# Nanobody variants against a bacterial phosphoribosyltransferase

The target was a bacterial phosphoribosyltransferase.

Target sequence: MDIERIKLFKDRKEAGIKLANILSKYKSQENILILALPRGGVPVAFEVAKSLKTTLDVFITRKLRFPDNPELAVGALAENGEIFLNKDLIDYCPDNYLEEETSFQKEEIKRRQILYRDGKGLPSFIGKDVILIDDGIATGATMIATIHALRASGIKKLIIALPVAPPGIVKELNKLADELVIIYTPSPFLAVGEHYQDFRQVSDDEVKEYLEEAKTIDQFHKEVRL

Starting nanobody, numbered sequentially along its chain: QVQLVESGGALVQPGGSLRLSCAASGFTSGSIAWRWYRQAPGKEREWVAGIVVGSTYSKYEDSVKGRFTISRDDARNTVYLQMNSLKPEDTAVYYCAKLVLIDFLLNEEYWGQGTQVTVSS

Modelled complex:
Amino acid sequence: MDIERIKLFKDRKEAGIKLANILSKYKSQENILILALPRGGVPVAFEVAKSLKTTLDVFITRKLRFPDNPELAVGALAENGEIFLNKDLIDYCPDNYLEEETSFQKEEIKRRQILYRDGKGLPSFIGKDVILIDDGIATGATMIATIHALRASGIKKLIIALPVAPPGIVKELNKLADELVIIYTPSPFLAVGEHYQDFRQVSDDEVKEYLEEAKTIDQFHKEVRL
Amino acid sequence: QVQLVESGGALVQPGGSLRLSCAASGFTSGSIAWRWYRQAPGKEREWVAGIVVGSTYSKYEDSVKGRFTISRDDARNTVYLQMNSLKPEDTAVYYCAKLVLIDFLLNEEYWGQGTQVTVSS
């Protein structure tokens, strides 16, 4: 048993720098779009976008929570309007609950869209090579929902890039992606945060700051090329 | 490494009661529901009842509503089926199952070996 190193990263910045090194073949490609799952994925994706000199945006997907057990998902709602439901759970929900939870999560998506994009809509993904990034996954609920939503949006190629994930999800993600990059797949897998020394919550304001800084850096690189 | 063991099946007379138990071991995270199924001789296995882990929400097949009650004891990692007002048509092998989320929207169901319930004069 090789358990000498449970903390695999200092923080999300280190994870992003390491992930960017593995993704170096995508540096400076104009058709690349880096998408982060907010909020925790944004600091990781920022470092990748900065290193690769590529565009950064978010893709907002929300868990539809089970009543009385918010850790359990009855489904997910993607910001492009796609909804995904666990058919084995939806019949247990009280009347009208799914409608109410969906409405609640739609409002949260709208709030995040306004805050993160200054009210601008979702950009077109048609023909893009997308690198989809989170800080790690445990069950992959929002990641998988996001993958399906992106495929419905006309992307050309999907690369999934993660600092850490359980070994058991690798087979499923390989089926869904054109390329899969995971730095570590520890066994046993702990919660995502247990593999980081610093795993503080990322605030909405921090997400906005990362996105604004990434725009400035991206625009500078494009202008220098002229 | 996961295991489900049912117990409590017996021969009872119509109108009688039984309590089935099912103990689970080797499950880590990802459990979402307990289910009871039954299979009568020469028939397809059918769902009887279910209860969601970490929740009070349960459901029953129509023919057992009001007679059967599913419950759980999280500390003992055990699910129960209280069967009252038993009828000859309740005769079946009863299976405990545990539904586990292995991926988003992808569930896997693990089964016990079954316990025989016979309702006869």
């Amino acid at each position: 048993m090789d358990i000498e190193r449970i903390k695999l990263f200092k923080d999300r910045k280190e994870a992003g720098i390491k992930l960017a090194n593995i993704l170096s073949k995508y540096k400076s490609q104009e058709n690349i779009l880096i998408l982060a799952l907010p909020r925790g994925g944004v600091p990781v994706a920022f470092e990748v976008a900065k290193s690769l000199k590529t565009t950064l945006d978010v893709f907002i997907t929300r868990k539809l929570r089970f009543p009385d057990n918010p850790e359990l998902a009855v489904g997910a709602l993607a910001e492009n309007g796609e909804i995904f439901l666990n058919k084995d759970l939806i019949d247990y929900c009280p009347d009208n609950y799914l409608e109410e939870e969906t409405s609640f999560q739609k409002e949260e998506i709208k709030r995040r869209q306004i805050l993160y994009r200054d009210g601008k809509g979702l950009p077109s993904f048609i023909g893009k090579d997308v690198i989809l990034i989170d800080d790690g996954i445990a069950t992959g609920a929002t990641m998988i929902a996001t993958i399906h939503a992106l495929r419905a949006s006309g992307i050309k190629k999907l690369i999934i890039a993660l600092p850490v994930a359980p070994p058991g999800i690798v087979k499923e993600l390989n089926k869904l992606a054109d390329e899969l990059v995971i730095i570590y797949t520890p066994s046993p897998f702990l919660a995502v945060g247990e593999h980081y020394q610093d795993f503080r919550q990322v605030s909405d304001d921090e997400v906005k700051e990362y996105l604004e800084e990434a725009k400035t850096i991206d625009q500078f690189h494009k202008e220098v090329r002229l | 490494q996961v295991q489900l063991v049912e117990s409590g099946g017996a021969l009872v007379q119509p109108g009688g009661s039984l309590r089935l138990s099912c103990a689970a071991s080797g499950f880590t995270s990802g459990s979402i529901a307990w289910r009871w199924y039954r299979q009568a001789p020469g028939k397809e296995r059918e769902w009887v009842a279910g209860i969601v882990v970490g929740s009070t929400y349960s459901k029953y097949e129509d023919s057992v509503k009001g007679r059967f009650t599913i419950s759980r004891d999280d500390a003992r990692n055990t699910v129960y089926l209280q069967m009252n007002s038993l009828k000859p048509e309740d005769t079946a092998v009863y299976y405990c199952a545990k539904l586990v989320l292995i991926d988003f929207l992808l569930n896997e169901e693990y089964w016990g070996q079954g316990t025989q319930v016979t309702v006869s004069s």

All structures and changes in binding were predicted computationally, and none was confirmed by measurement.

## Step 1: S58T

Binder S58, in CDR2, only grazed target Y92. The S58T mutation was predicted to spare affinity. Threonine touched Y92 just as lightly, so its extra methyl group apparently added little, and the starting design was kept.

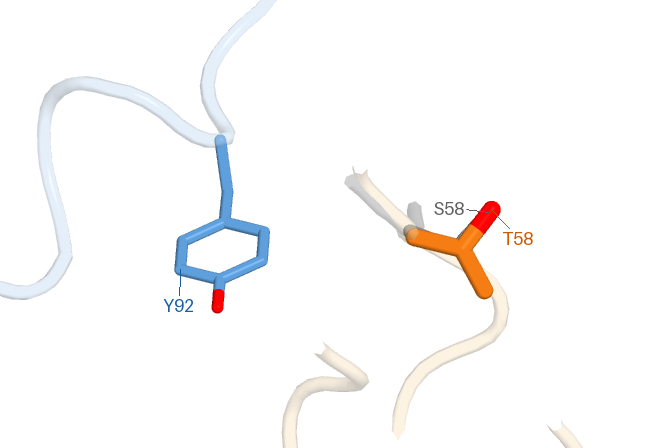
S58T beside target Y92, with the old side chain gray, the new one orange and target residues blue. Here and below, any dashes link polar atoms that lie close in one sampled model; the text counts only contacts that most of the models share.

## Step 2: Y57I/N107S

Binder Y57 (CDR2) lay against target loop residues F66, P67, D68 and P94, while N107 (CDR3) hydrogen-bonded to target N86 and D88. In the model, the Y57I/N107S variant looked like neither a better nor a worse binder than the start, and it was set aside.

I57 traded target P94 for Y92, S107 kept only the D88 bond, and binder S55 left target F66. The new packing may have offset the losses.

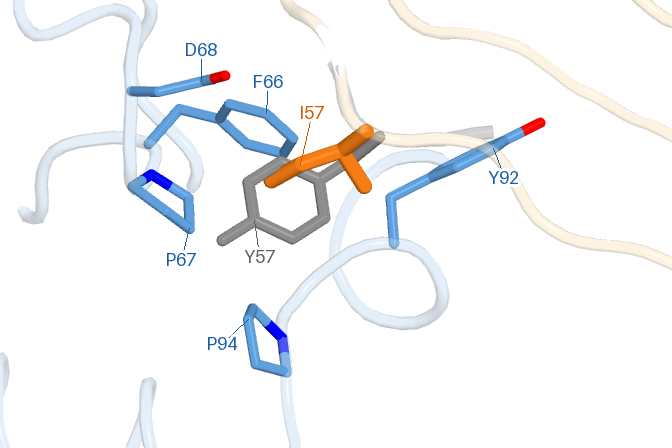
Y57I with target F66, P67, D68, Y92 and P94.

## Step 3: L99F

Binder L99, in CDR3, rested on target D88. Carrying L99F, the binder was predicted to be far weaker than the start, so leucine stayed. No reliable bound structure emerged. Possibly the rigid ring crowded D88, which also paired with binder R35 and N107.

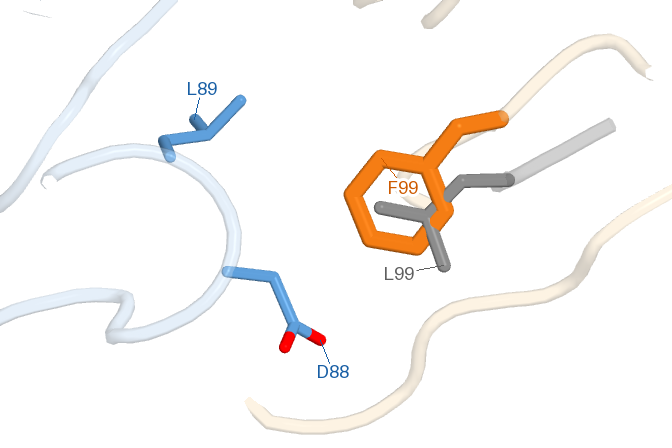
L99F with target D88 and L89.

## Step 4: L101E

Binder L101, in CDR3, made only glancing contact with target N86. With L101E, the modelled association seemed to hold. Glutamate also just brushed N86, apparently finding no partner for its charge, and was not adopted.

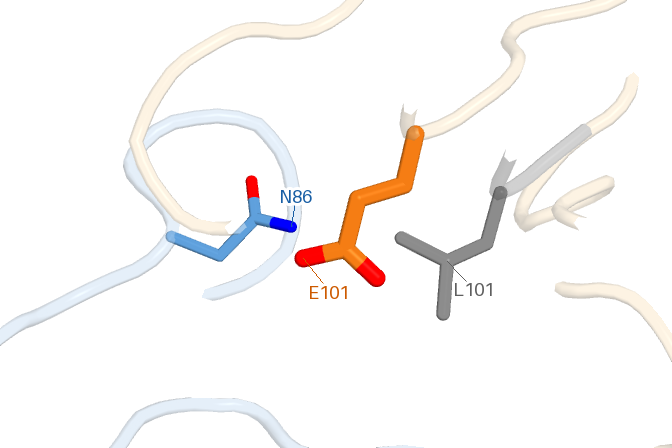
L101E beside target N86.

## Step 5: D103S

Binder D103, in CDR3, sat against E172 on a target helix, bringing like charges together. The D103S variant gained predicted affinity and became the best design so far. Serine scarcely reached E172, so the benefit probably came from relieving repulsion.

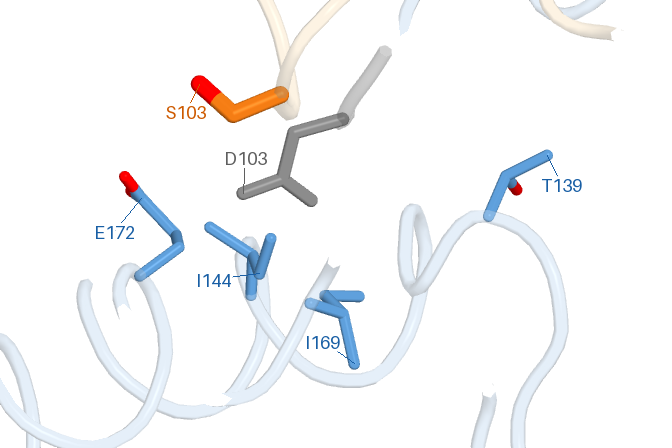
D103S with target T139, I144, I169 and E172.

## Step 6: Y57W/N107H

Binder Y57 covered target F66, P67, D68 and P94, and binder N107 hydrogen-bonded to target N86 and D88. The Y57W/N107H mutations were predicted to compromise affinity severely and were dropped. The binder could not be placed with confidence. Both side chains grew, suggesting crowding, but either or both could have been responsible.

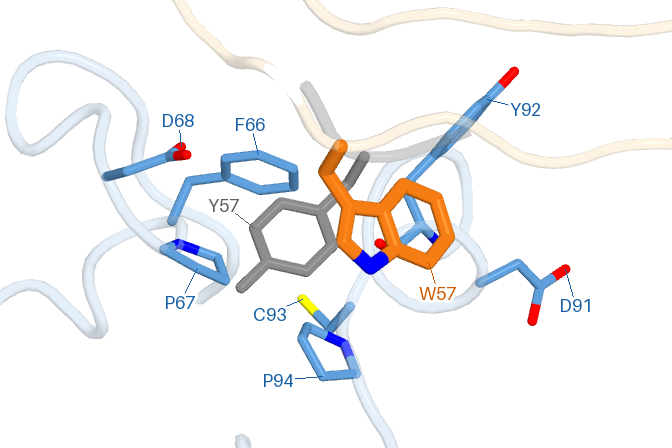
Y57W with target F66, P67, D68, Y92 and P94.

## Step 7: G50M/V53L

In the binder's CDR2, G50 lightly touched target Y92, and V53 made a backbone hydrogen bond to target N69. The modelled G50M/V53L variant looked like a worse binder than the best design so far and was discarded.

M50 packed against Y92 and L53 kept the backbone bond. However, binder R35 lost its salt bridge to target D88, and binder V52 and S55 left target L89 and F66, respectively. Added bulk may have nudged the surfaces apart.

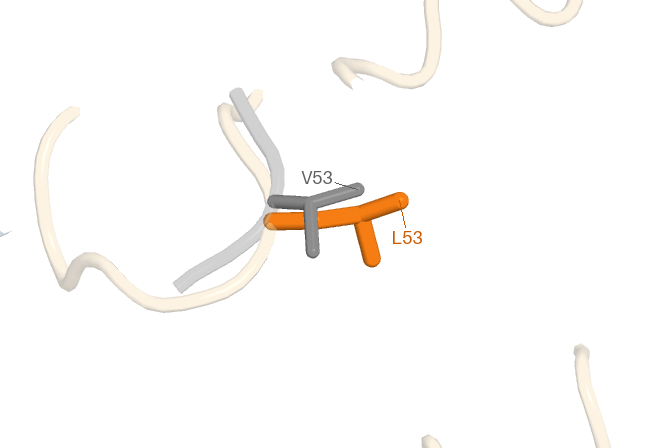
V53L, with no target residue near enough to draw.

## Step 8: V52A/S55L

Binder V52 nestled among target F66, L89 and Y92, while its CDR2 neighbor S55 touched F66 and hydrogen-bonded to target D68. Carrying V52A/S55L, the binder was expected to be much weaker than the best design so far, and the pair was rejected.

No dependable pose was obtained. Alanine would fill less of the hydrophobic patch and leucine has no hydroxyl to offer D68, but their effects were not separated.

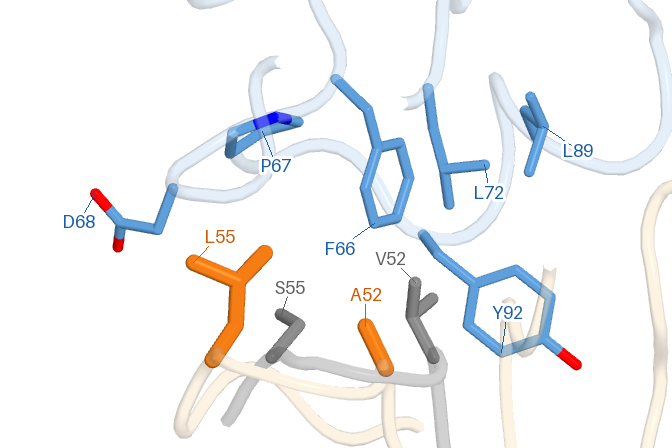
V52A/S55L with target F66, P67, D68, L72, L89 and Y92.

## Step 9: L101E

Binder L101 still grazed target N86, now in a design containing S103. With L101E, the computed association seemed to improve, making D103S/L101E the best design so far.

E101 rested on target T139, and binder S103 reached target I169. Binder F104 lost target A145 but formed a backbone-to-backbone hydrogen bond with T139. The same mutation had been neutral alongside D103, so removing that nearby negative charge probably let the glutamate-bearing loop settle differently.

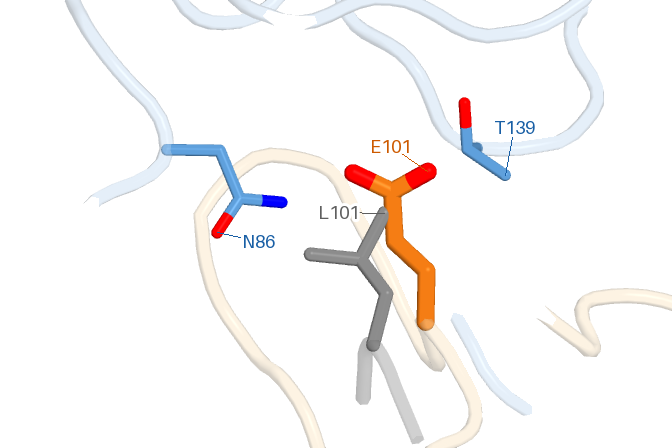
L101E with target N86 and T139.

## Step 10: S58T

Binder S58 remained at the fringe of target Y92. The S58T variant kept its predicted affinity and was not carried forward. Threonine again hardly touched Y92, and a new contact between binder S103 and target E172 brought no evident benefit.

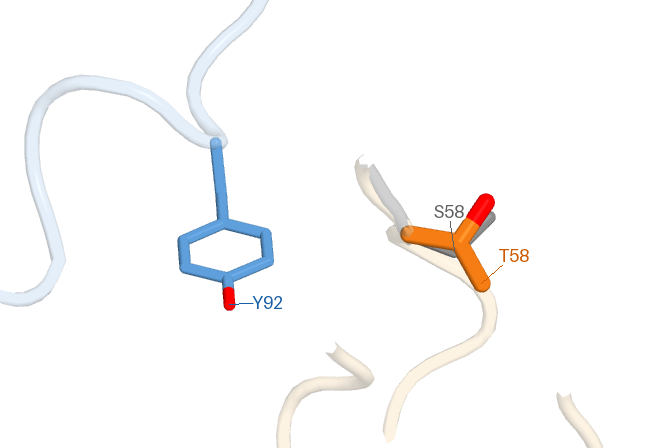
S58T beside target Y92.

## Step 11: G50T

Binder G50, lacking a side chain, only skimmed target Y92. The G50T mutation was predicted to compromise affinity, so glycine stayed.

T50 packed against Y92 and hydrogen-bonded to it, but binder I32, R35 and K59 lost target L72, D88 and D91, respectively. As with G50M/V53L, the salt bridge disappeared, suggesting that a side chain here gained local contact at its neighbors' expense.

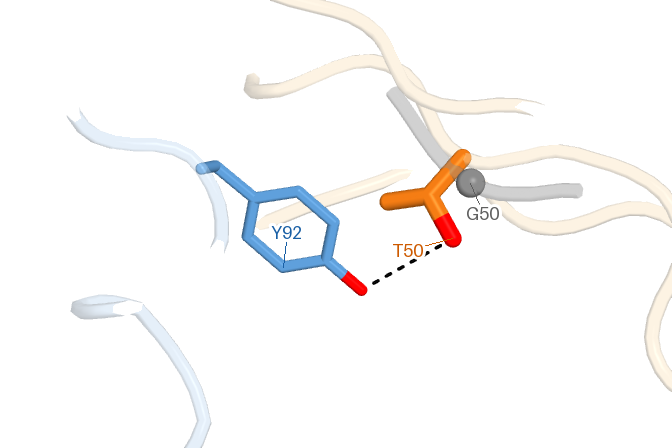
G50T beside target Y92.

## Step 12: V53Y

Binder V53 engaged target N69 through its backbone. The V53Y variant looked, by prediction, neither better nor worse than the best design so far, and valine was retained. Y53 preserved the bond, which presumably depended little on the side chain. This tolerance also pointed to G50M as the likelier cause of the loss in step 7.

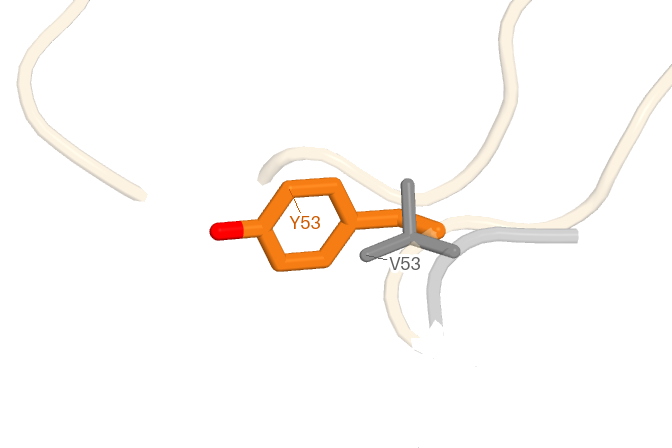
V53Y, with no target residue close enough to show.

## Step 13: I32D/S103R

Binder I32 (CDR1) packed against target L72 and L89, and binder S103 against target I169. Carrying I32D/S103R, the binder was computed to be far weaker than the best design so far, and neither mutation was kept.

D32 retained only L89, and R103 lay against target E172. Binder V52 and E101 lost target L89 and T139, respectively. Placing a carboxylate by the leucines was plausibly costly, though arginine's bulk may have contributed.

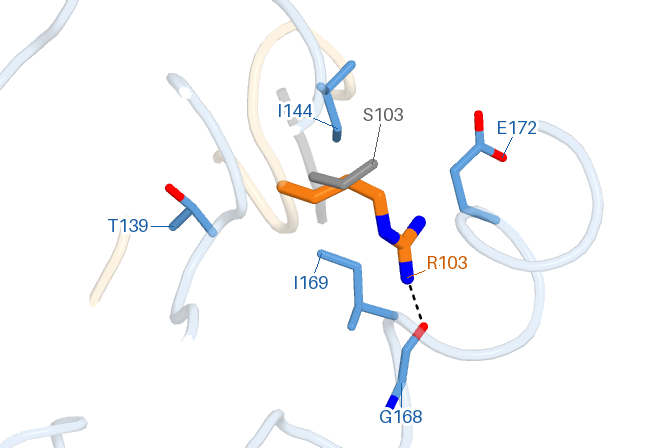
S103R with target T139, I144, G168, I169 and E172.

## Step 14: E101Y

Binder E101 lay against T139 in a target loop. With E101Y, the predicted association deteriorated sharply, so glutamate stayed. Tyrosine still touched T139, while binder I32 and S55 lost target L72 and F66, respectively. The ring may have shifted the binder, but the contacts did not fully explain so large a drop.

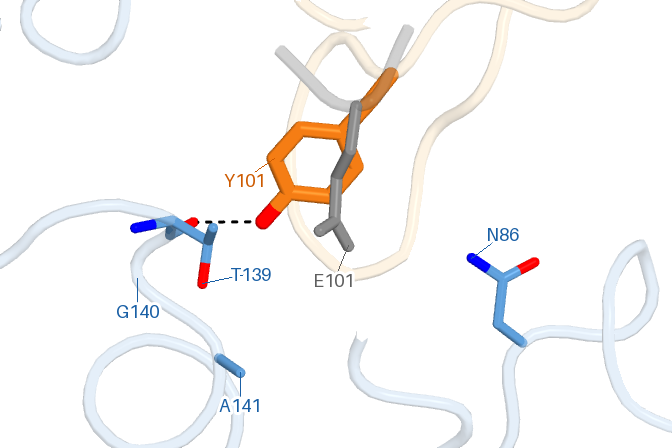
E101Y with target N86, T139, G140 and A141.

## Step 15: S58W/F104D

Binder S58 brushed target Y92, whereas binder F104 sat among target G75, A76, F84, A141 and I144, its backbone bonded to T139. The S58W/F104D variant lost much of its predicted affinity and was abandoned.

Its bound position was uncertain. Replacing a ring with a charge in a nonpolar pocket was the likelier cause, although tryptophan was not tested alone.

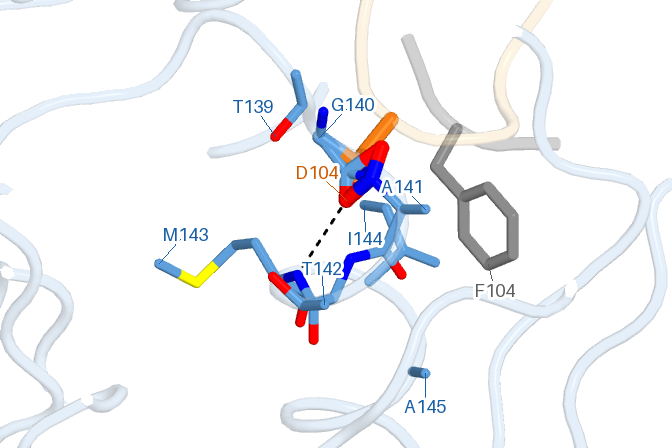
F104D with the target stretch from T139 to A145.

## Step 16: Y57K

Binder Y57 spanned target F66, P67, D68, Y92 and P94. The Y57K mutation was predicted to spare affinity and was not adopted. Lysine kept all these contacts except P67, and binder S103 picked up target E172. Lysine's long aliphatic stem probably stood in for the ring.

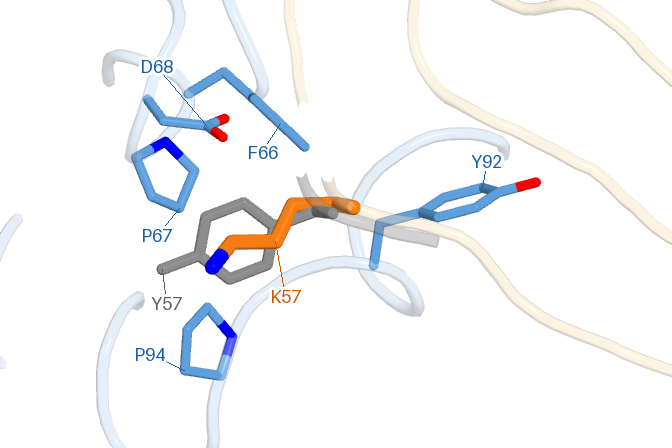
Y57K with target F66, P67, D68, Y92 and P94.

## Step 17: A33V/S103V

Binder A33, in CDR1, had no consistent target contact, and binder S103 touched target I169. In the model, the A33V/S103V variant looked like a better binder than the best design so far and replaced it.

V33 reached target Y92, and V103 packed against target I144, I169 and E172, although binder L105 lost target L85 and N86. Added nonpolar packing probably helped, but neither valine was tested alone.

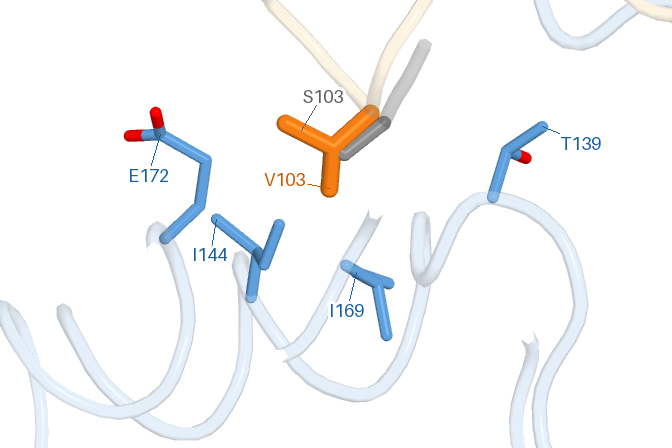
S103V with target T139, I144, I169 and E172.

## Final design: A33V/L101E/D103V

The best design overall was predicted to bind far better than the start, with a confidently modelled interface.

Final sequence: QVQLVESGGALVQPGGSLRLSCAASGFTSGSIVWRWYRQAPGKEREWVAGIVVGSTYSKYEDSVKGRFTISRDDARNTVYLQMNSLKPEDTAVYYCAKLVEIVFLLNEEYWGQGTQVTVSS

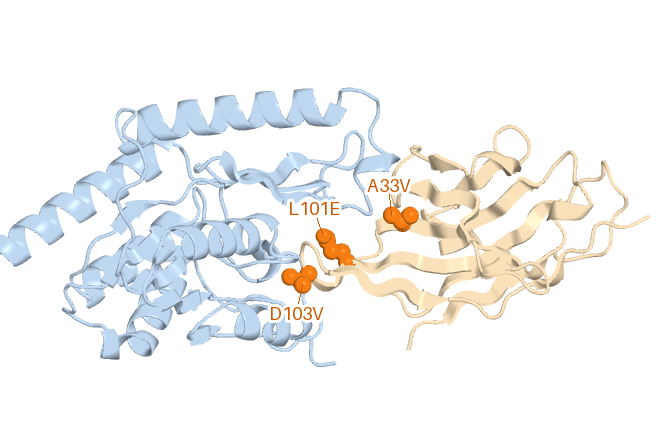
The final complex, with the target pale blue, the binder pale orange and the A33V/L101E/D103V side chains as orange spheres.

## What the predictions favor

In CDR3, the predictions favor a hydrophobic F104 in the pocket around target F84, A141 and I144, and a small, uncharged residue at 103 beside target E172. Glutamate at binder 101 helped once D103 was gone. Valines at binder 33 and 103 helped as a pair.

Against target F66, L72, L89 and Y92, the favored designs kept the binder's aliphatic I32 and V52, with glycine at 50. They surrounded target D88 with a positive R35, a nonpolar L99 and a hydrogen-bonding N107, and offered target D68 the hydroxyl of S55. The binder tolerated tyrosine at 53, lysine at 57 and threonine at 58 without gain.

The predictions argue against bulk at binder 50, aromatic rings at 99 or 101, and an acid at 103. On the less direct evidence of paired mutations, they also disfavor acids at 32 or 104, shrinking 52 while making 55 nonpolar, and enlarging 57 and 107 together.